What Makes a Better Minibinder for a DUF4844 Protein

The target is a DUF4844 domain-containing protein from Flavobacteriales, possibly just one domain of it.

Target sequence: MTTSKIDKLKYLLVKEKFADSEWDKRGLIPSNLELCEHLENNLNDCINSLLNQTEKETPKKIKRILIQNMKSLNKSELDTEEKEFVCDYYHEISKIVEVDFKNELNKWLYGSILNSFIKISEFIKGKEKIIEITSQNCTKCNSKLETFILEKDENIPDSDFLIVKCKSCAEFNLIVNGPKIKRLRFGEYDLTEQLSRKDFDLEEAKTRLKQIQYFRK

Starting binder sequence: RRRFEGFDPDYFWANATPARQFDYAVERMEDLAAGDSDYEGYGGMSELEYMRDLLSRATSALAQARKRWDD

A model of the two together, with the target as the first chain:
């Protein structure tokens, strides 16, 4: 490690990283003294571990030291602002030692979100009452393009034409939904264009599909 | 840093950091999914519409929050 990097780490080591003034700069009320001391000690332990390395330590070993020290923190004891604050210091340390640590910071901060998104997806599906499922096959890959009908209204004569993009093969398809559809959910495709029956008949919608297939591929 | 009770939603979404917005949206979505929500239909949205709005906000906030340490 160079003399310049050593000097920067020593400066950061002696800095009072969670003093009241540092919280004030962020527009925050300081956390309790015990937590601030815990965060200070965690960062100082990391810095001391780096200062105890020989000058020829690899970026991989340096990154492992950063990861090990950051992961020793219990995230459940920290609020959003405390987590951001300590991550900002780990980012500063990573810049001093010239290691890209962005992905590790984001993984530590947000890496557990998958279970929440599973629960959210299950809530959405559980609340949807599917009245009817309509289906057609993608014209290129033959994947099933399902439309889940959630609500009908006798006052809606015909639904618009939908130009959709198949999620499996990216081919554009035309979906013509039946009458009286108030709400629906798309299956394995994304909406590209919605064509009003006021402006388009079926043949005009087919022509528009061909235009999109020609210009957006 | 504990957020204050009775916050103004318009002020919150305009001023909170992306990380705070994300955590707030996720917490509210988890409350809904667990049946623990105190959502009262304000703004005229059903629970399902509210969940979808929160998911949209969380997605946008996360995309911004992950850029915090981009150079």
């Amino acid at each position: 490690m160079t003399t310049s990097k050593i000097d920067k780490l020593k400066y950061l080591l002696v800095k009072e990283k969670f003093a009241d003034s540092e919280w004030d700069k962020r527009g925050l009320i300081p956390s309790n003294l015990e937590l601030c001391e815990h965060l200070e000690n965690n960062l100082n332990d990391c810095i001391n571990s780096l200062l105890n390395q020989t000058e020829k330590e690899t970026p991989k070993k340096i990154k492992r030291i950063l990861i090990q020290n950051m992961k020793s923190l219990n995230k459940s004891e920290l609020d959003t602002e405390e987590k951001e604050f300590v991550c900002d210091y780990y980012h500063e340390i990573s810049k001093i030692v010239e290691v890209d640590f962005k992905n590790e910071l984001n993984k530590w901060l947000y890496g557990s979100i998958l279970n929440s998104f599973i629960k959210i997806s299950e809530f959405i599906k559980g609340k949807e009452k599917i009245i009817e499922i309509t289906s057609q096959n993608c014209t290129k890959c033959n994947s099933k393009l399902e439309t889940f009908i959630l609500e009908k209204d006798e006052n809606i004569p015909d639904s618009d034409f939908l130009i959709v993009k198949c999620k499996s093969c990216a081919e554009f398809n035309l979906i013509v939904n039946g009458p009286k559809i108030k709400r629906l959910r798309f299956g394995e495709y994304d909406l590209t264009e919605q064509l009003s029956r006021k402006d388009f008949d079926l043949e005009e919608a087919k022509t528009r599909l061909k235009q999109i297939q020609y210009f957006r591929k | 840093r504990r957020r204050f009770e009775g916050f103004d939603p318009d002020y919150f979404w305009a001023n909170a950091t992306p990380a705070r917005q994300f955590d707030y949206a996720v917490e509210r979505m988890e409350d809904l999914a667990a049946g623990d929500s105190d959502y009262e239909g304000y703004g005229g949205m059903s629970e399902l519409e509210y969940m979808r709005d929160l998911l949209s906000r969380a997605t946008s906030a996360l995309a911004q929050a992950r850029k915090r340490w981009d150079d």

All structures and binding changes here are computed predictions, not measurements.

Problem: True or false: swapping the binder's aspartate 23 to glutamate changes predicted binding very little.

Solution: False; predicted binding improves, and this variant becomes the baseline. Asp23, in the binder's second helix, hydrogen-bonds to the target's Thr80 and rests against it. Glu23 keeps the bond but leans on the target's Ile113, perhaps thanks to its longer reach. The binder's Arg1 also gains salt bridges to the target's Asp79 and Glu82, so the benefit may not be purely local.

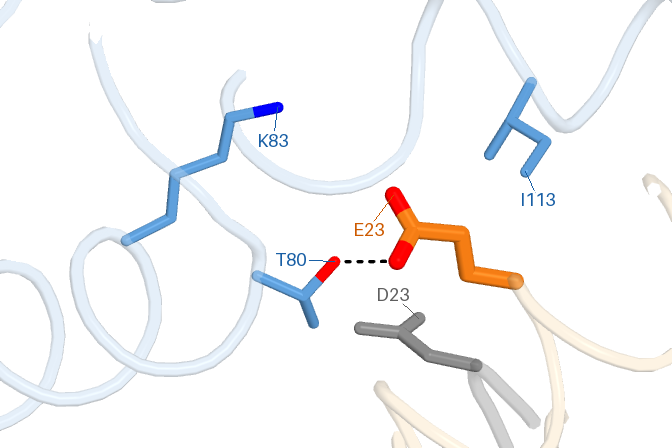
Aspartate 23 to glutamate near the target's Thr80, Lys83 and Ile113, with the old side chain gray, the new one orange and target residues blue. Only one of the repeated predictions is pictured each time, with dashes for its possible hydrogen bonds; the discussion ignores those that don't recur across predictions.

Problem: Make a call on the binder's alanine 65 to leucine: keep, cut or indifferent?

Solution: Keep; modelled binding improves, and Leu65 joins the baseline. Both side chains meet the target's Tyr110 from the binder's third helix, but leucine plausibly covers the ring better. The binder's Phe22, Met29 and Leu62 also gain contacts with the target's Leu114, Phe117 and Tyr110, respectively.

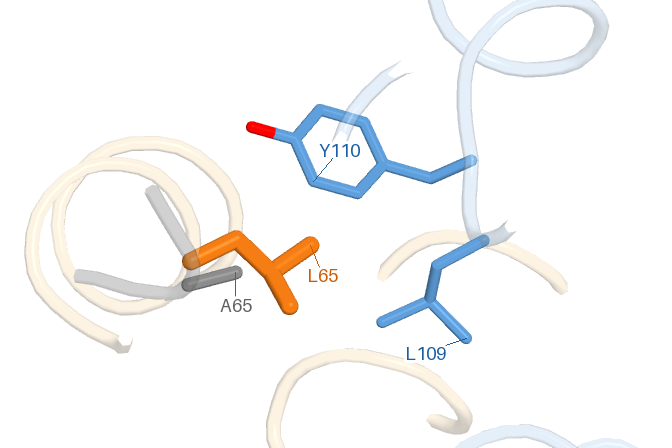
Alanine 65 to leucine beside the target's Leu109 and Tyr110.

Problem: Would dropping the variant with alanine 19 to glutamate and valine 26 to isoleucine mean missing a better predicted binder?

Solution: No, drop it; predicted binding declines sharply. In the baseline's second helix, Ala19 touches the target's Glu84, and Val26 nestles against its Ile113, Ser116 and Phe117. The variant cannot be placed reliably on the target. Glu19 may repel Glu84, or Ile26 may crowd a snug site, but neither swap is tested alone.

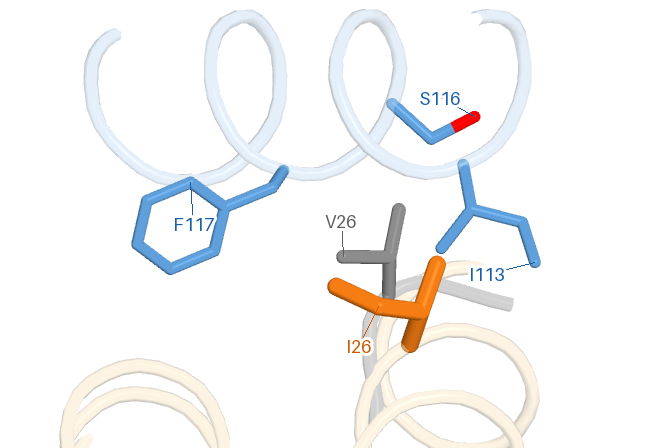
Valine 26 to isoleucine among the target's Ile113, Ser116 and Phe117.

Problem: For predicted binding, is leucine 62 to glutamine an upgrade or a downgrade?

Solution: Neither; it is a sideways move, and the baseline stands. From the binder's third helix, Leu62 touches the target's Tyr110, Leu114 and Phe117, while polar Gln62 reaches only Leu114. Those lost hydrophobic contacts apparently count for little.

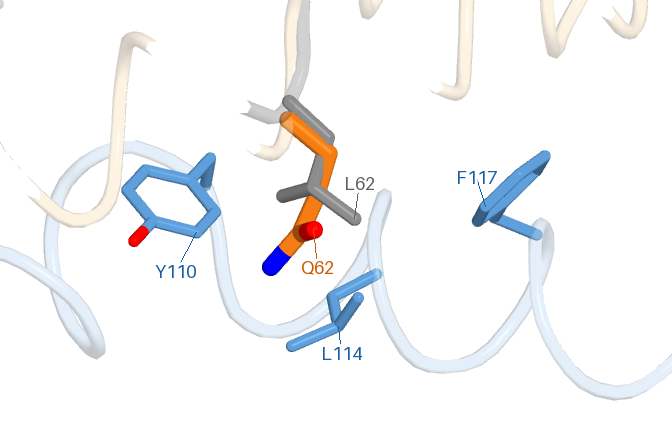
Leucine 62 to glutamine near the target's Tyr110, Leu114 and Phe117.

Problem: Briefly: what do phenylalanine 4 to tyrosine and tryptophan 69 to glutamate together do to computed binding?

Solution: They impair it severely and are discarded. Both sit in binder loops. Phe4 only grazes the target's Glu81, whereas Trp69 lies against its Cys87, His91, Lys102, Leu105, Asn106 and Leu109. No dependable bound arrangement emerges for the variant. Putting a charge in that partly hydrophobic pocket is the likelier cause, though the pairing leaves this unproven.

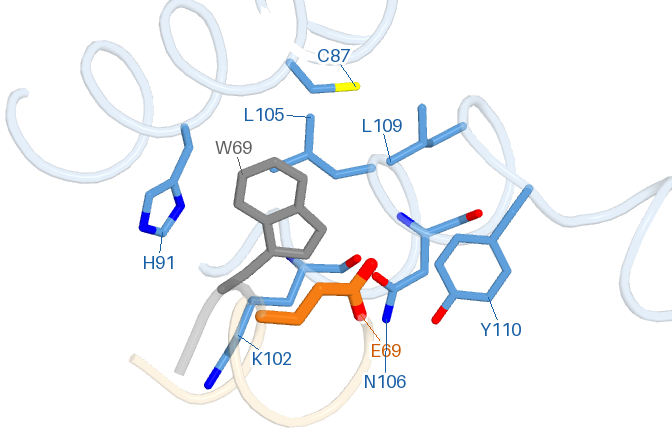
Tryptophan 69 to glutamate, overlaid on the earlier design's pose, among the target's Cys87, His91, Leu105, Leu109 and neighbors.

Problem: True or false: compared with the baseline, glutamate 30 to glutamine changes predicted binding very little.

Solution: True, so Glu30 stays. It hydrogen-bonds from the binder's second helix to the target's Ser116, while Gln30 merely brushes Ser116 and Ile120. Neither the charge nor the bond seems essential.

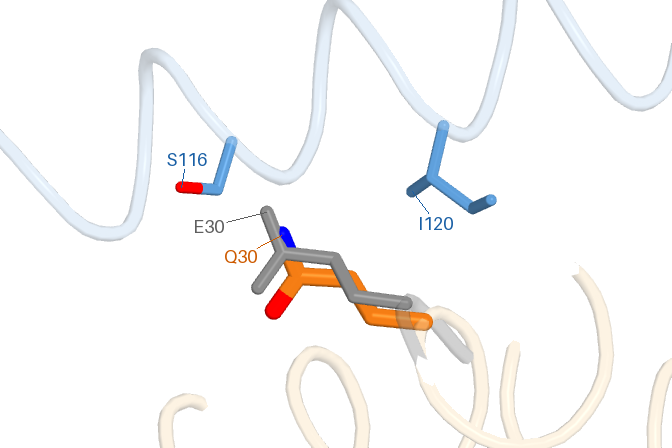
Glutamate 30 to glutamine beside the target's Ser116 and Ile120.

Problem: What is the call on alanine 19 to valine: keep, cut or indifferent?

Solution: Indifferent; modelled binding is flat, and Ala19 remains. Val19 adds the target's Thr80 and Leu109 to the existing contact with Glu84. However, the binder's Met29 and Leu62 lose the target's Phe117 and Tyr110, respectively, which may offset the gain.

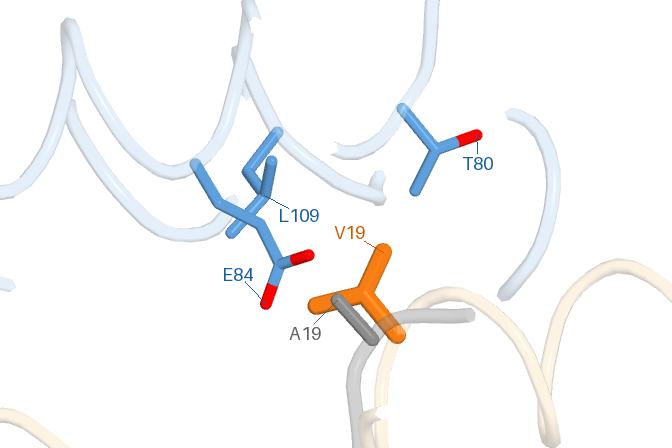
Alanine 19 to valine near the target's Thr80, Glu84 and Leu109.

Problem: Would skipping the variant that pairs alanine 19 to valine with alanine 33 to proline mean missing a better predicted binder?

Solution: No, skip it; predicted binding declines. Val19 makes the same contacts as when it is harmless alone, which points to proline. Ala33, in the binder's second helix, touches the target's Phe123, but Pro33 holds no lasting contact. Lacking a backbone amide hydrogen, proline may distort the helix.

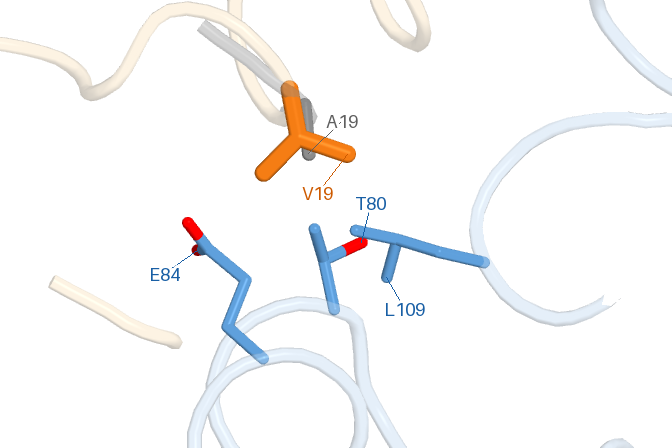
Alanine 19 to valine with the target's Thr80, Glu84 and Leu109.

Problem: Is the variant with glutamate 30 to aspartate and leucine 62 to tyrosine a predicted upgrade or downgrade?

Solution: Neither, and the baseline is unchanged. The shorter Asp30 gives up the hydrogen bond to the target's Ser116 and rests on its Ile120. Tyr62 keeps the target's Tyr110 and Leu114 but loses Phe117. This fits the tolerance that both positions show toward glutamine.

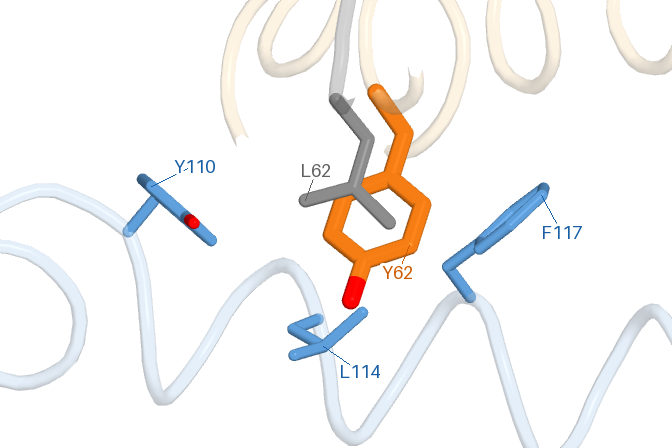
Leucine 62 to tyrosine near the target's Tyr110, Leu114 and Phe117.

Problem: In short, what does leucine 65 to methionine do to computed binding?

Solution: It impairs it greatly, so Leu65 stays. Met65 still touches the target's Tyr110, although the binder's Phe22 no longer does. Flexible, unbranched methionine may support this cluster less well, but the contacts hardly explain so large a drop.

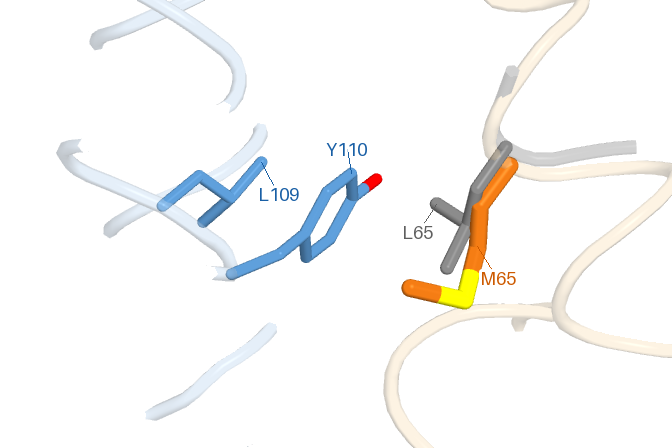
Leucine 65 to methionine beside the target's Leu109 and Tyr110.

Problem: True or false: leucine 55 to tyrosine plus tryptophan 69 to phenylalanine changes predicted binding very little.

Solution: False; predicted binding improves, and both swaps enter the baseline. In the binder's third helix, Tyr55 keeps leucine's contact with the target's Phe117 but loses Ser121. Phe69 occupies tryptophan's pocket, giving up the target's Asn106 and gaining a backbone hydrogen bond with its His91. The smaller ring may seat better, or Tyr55 may pair well with Phe117; the credit cannot be divided.

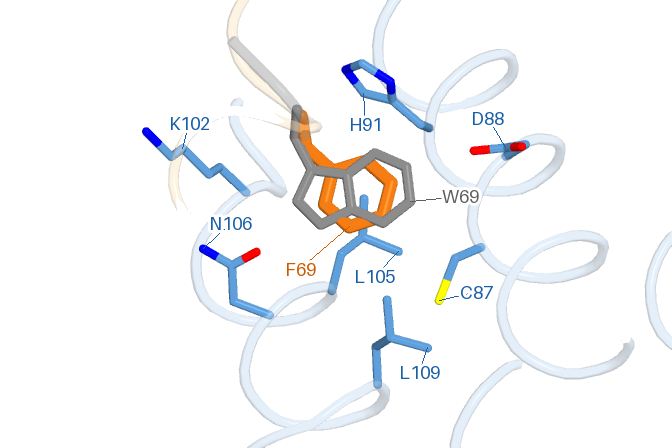
Tryptophan 69 to phenylalanine among the target's Cys87, His91, Leu105, Leu109 and neighbors.

Problem: Keep, cut or indifferent: arginine 3 to tyrosine with methionine 29 to isoleucine?

Solution: Cut; modelled binding worsens greatly. From the binder's opening loop, Arg3 forms salt bridges with the target's Asp79, Glu81 and Glu82 and hydrogen-bonds to its Ser31 and Ile29 backbone. Uncharged Tyr3 sustains none of this. In the second helix, Ile29 keeps methionine's contact with the target's Ile120 but trades Phe117 for Ile124. Losing the charged anchor looks the costlier change, though neither swap is isolated.

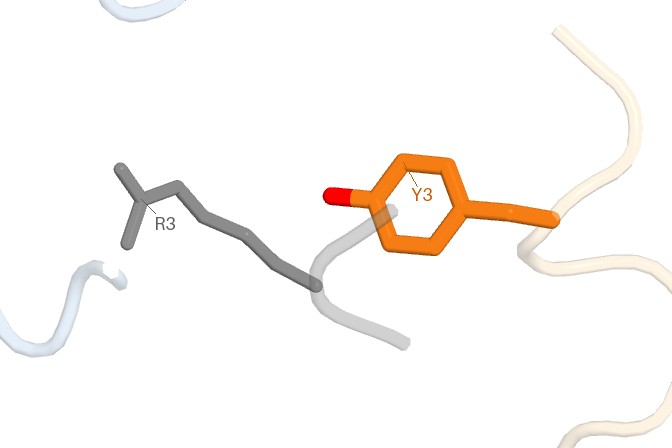
Arginine 3 to tyrosine, with the old binder overlaid on the new pose and no target residue near enough to draw.

Problem: Would passing over arginine 66 to glutamate mean missing a better predicted binder?

Solution: No, it is expected to bind about the same, and Arg66 stays. This residue in the binder's third helix hydrogen-bonds to the target's Lys102 through the backbone, as does Glu66. That probably explains why reversing the charge matters so little.

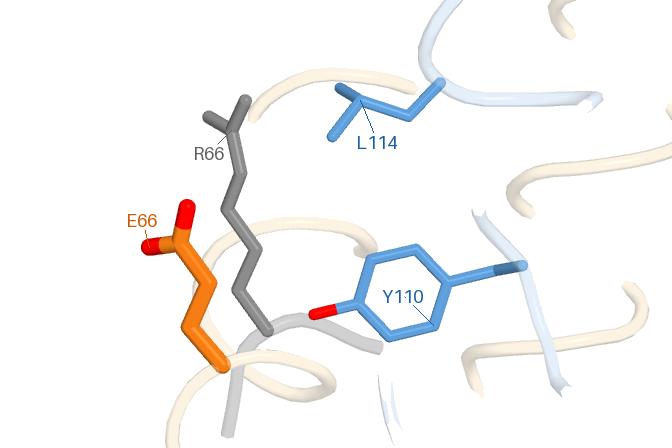
Arginine 66 to glutamate near the target's Tyr110 and Leu114.

Problem: For predicted binding, is lysine 67 to arginine an upgrade or a downgrade?

Solution: Neither, so Lys67 remains. At this spot in the binder's third helix, both side chains are positive and neither engages the target consistently.

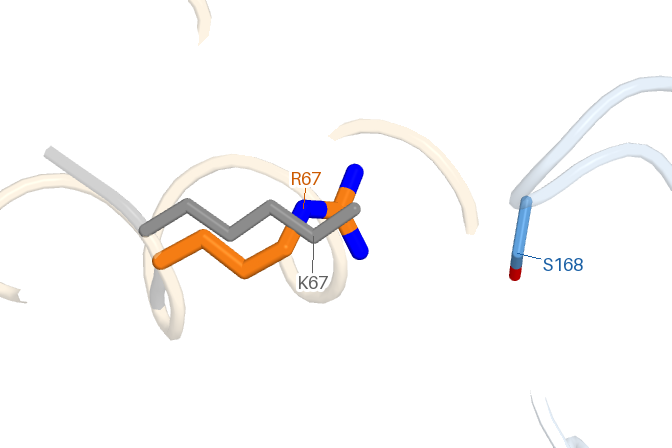
Lysine 67 to arginine with the target's Ser168.

Problem: Briefly: how do alanine 58 to proline and phenylalanine 69 to tyrosine together affect computed binding?

Solution: They impair it badly, and the baseline holds. The binder's Ala58 touches the target's Phe117, and Phe69 fills the pocket by the target's His91, but the variant finds no trustworthy placement. Proline may disrupt the third helix, or tyrosine's hydroxyl may suit the pocket poorly. Either could be responsible.

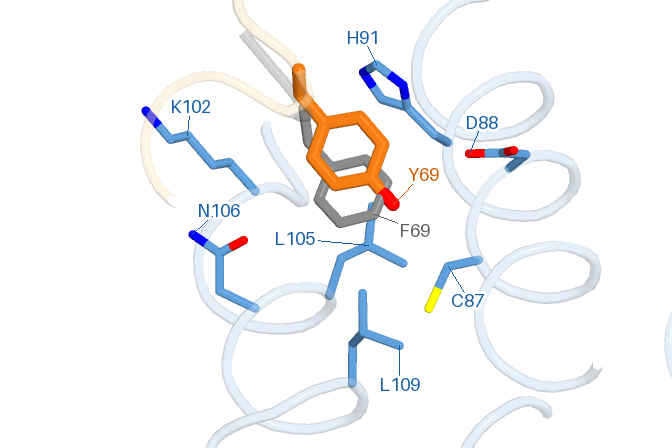
Phenylalanine 69 to tyrosine, overlaid on the earlier design's pose, among the target's Cys87, His91, Leu105, Leu109 and neighbors.

Problem: True or false: compared with the baseline, leucine 65 to alanine changes predicted binding very little.

Solution: False; predicted binding deteriorates steeply, and Leu65 is retained. Ala65 still touches the target's Tyr110 and even adds a backbone hydrogen bond to it, but the binder's Leu62 loses Tyr110 and Leu114. Since methionine also fares poorly, leucine's shape, beyond mere bulk, seems to organize the local packing.

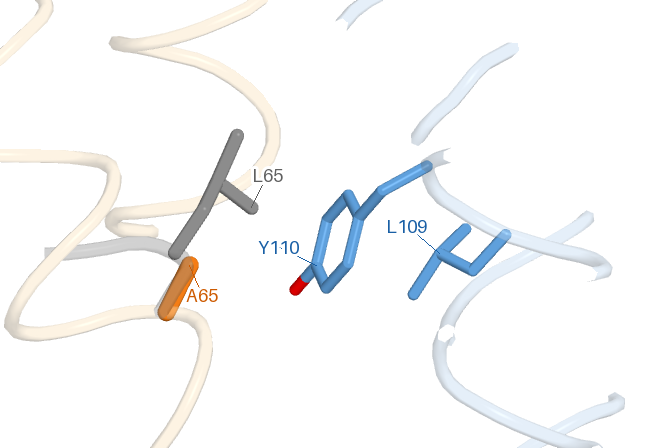
Leucine 65 to alanine beside the target's Leu109 and Tyr110.

Problem: What is the call on alanine 19 to leucine with leucine 62 to glutamine: keep, cut or indifferent?

Solution: Indifferent; modelled binding is flat, and neither swap is adopted. Like valine, Leu19 extends from the target's Glu84 to its Thr80 and Leu109. Gln62 again keeps only the target's Leu114. Both positions appear forgiving of these changes.

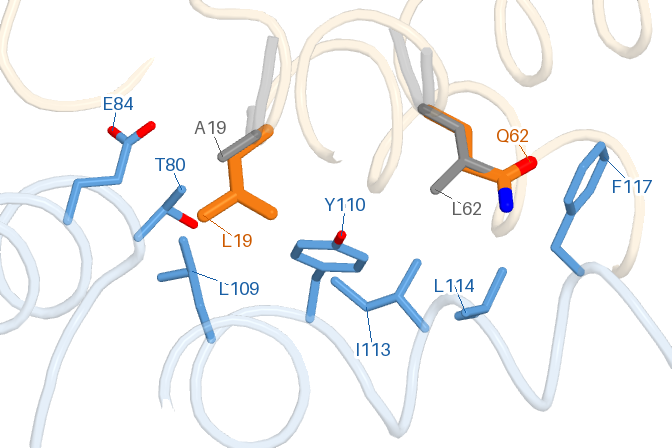
Alanine 19 to leucine and leucine 62 to glutamine, with target residues including Thr80, Glu84, Tyr110 and Leu114.

The best design overall carries Glu23, Tyr55, Leu65 and Phe69. It is predicted to bind far better than the start, with a confidently modelled interface.

Final binder sequence: RRRFEGFDPDYFWANATPARQFEYAVERMEDLAAGDSDYEGYGGMSELEYMRDLYSRATSALAQLRKRFDD

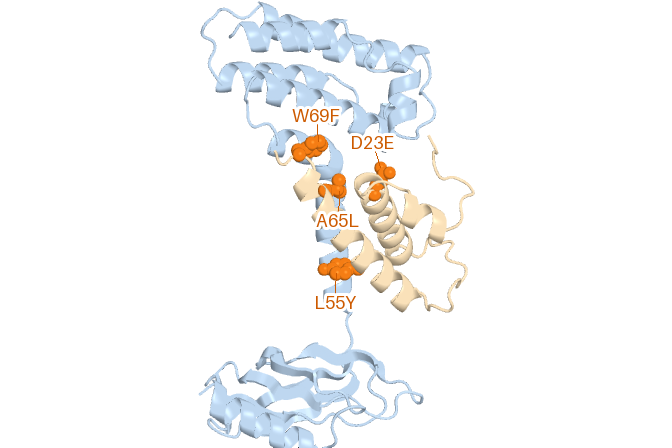
The final complex, with the target pale blue, the binder pale orange and side chains that differ from the start as orange spheres.

The predictions favor a binder that covers the target's hydrophobic stripe from Tyr110 through Phe117 to Ile124, using Phe22, Val26, Met29, Tyr55 and especially leucine at 65. They also favor an aromatic ring at 69, phenylalanine in the best design, for the pocket around the target's Cys87, His91 and Leu105. On the polar side, they favor glutamate at 23 for the target's Thr80 and arginine at 3 for its Asp79, Glu81 and Glu82. The binder's Arg20, Arg68 and Asp70 supply further salt bridges, though their worth is untested.

Binder positions 30, 62, 66 and 67 tolerate the swaps tried, and 19 accepts larger hydrophobic residues without benefit. The predictions argue most clearly against alanine or methionine at 65. On the weaker evidence of paired swaps, they also discourage proline in the contacting helices, glutamate at 19 or 69, and removing the positive charge at 3.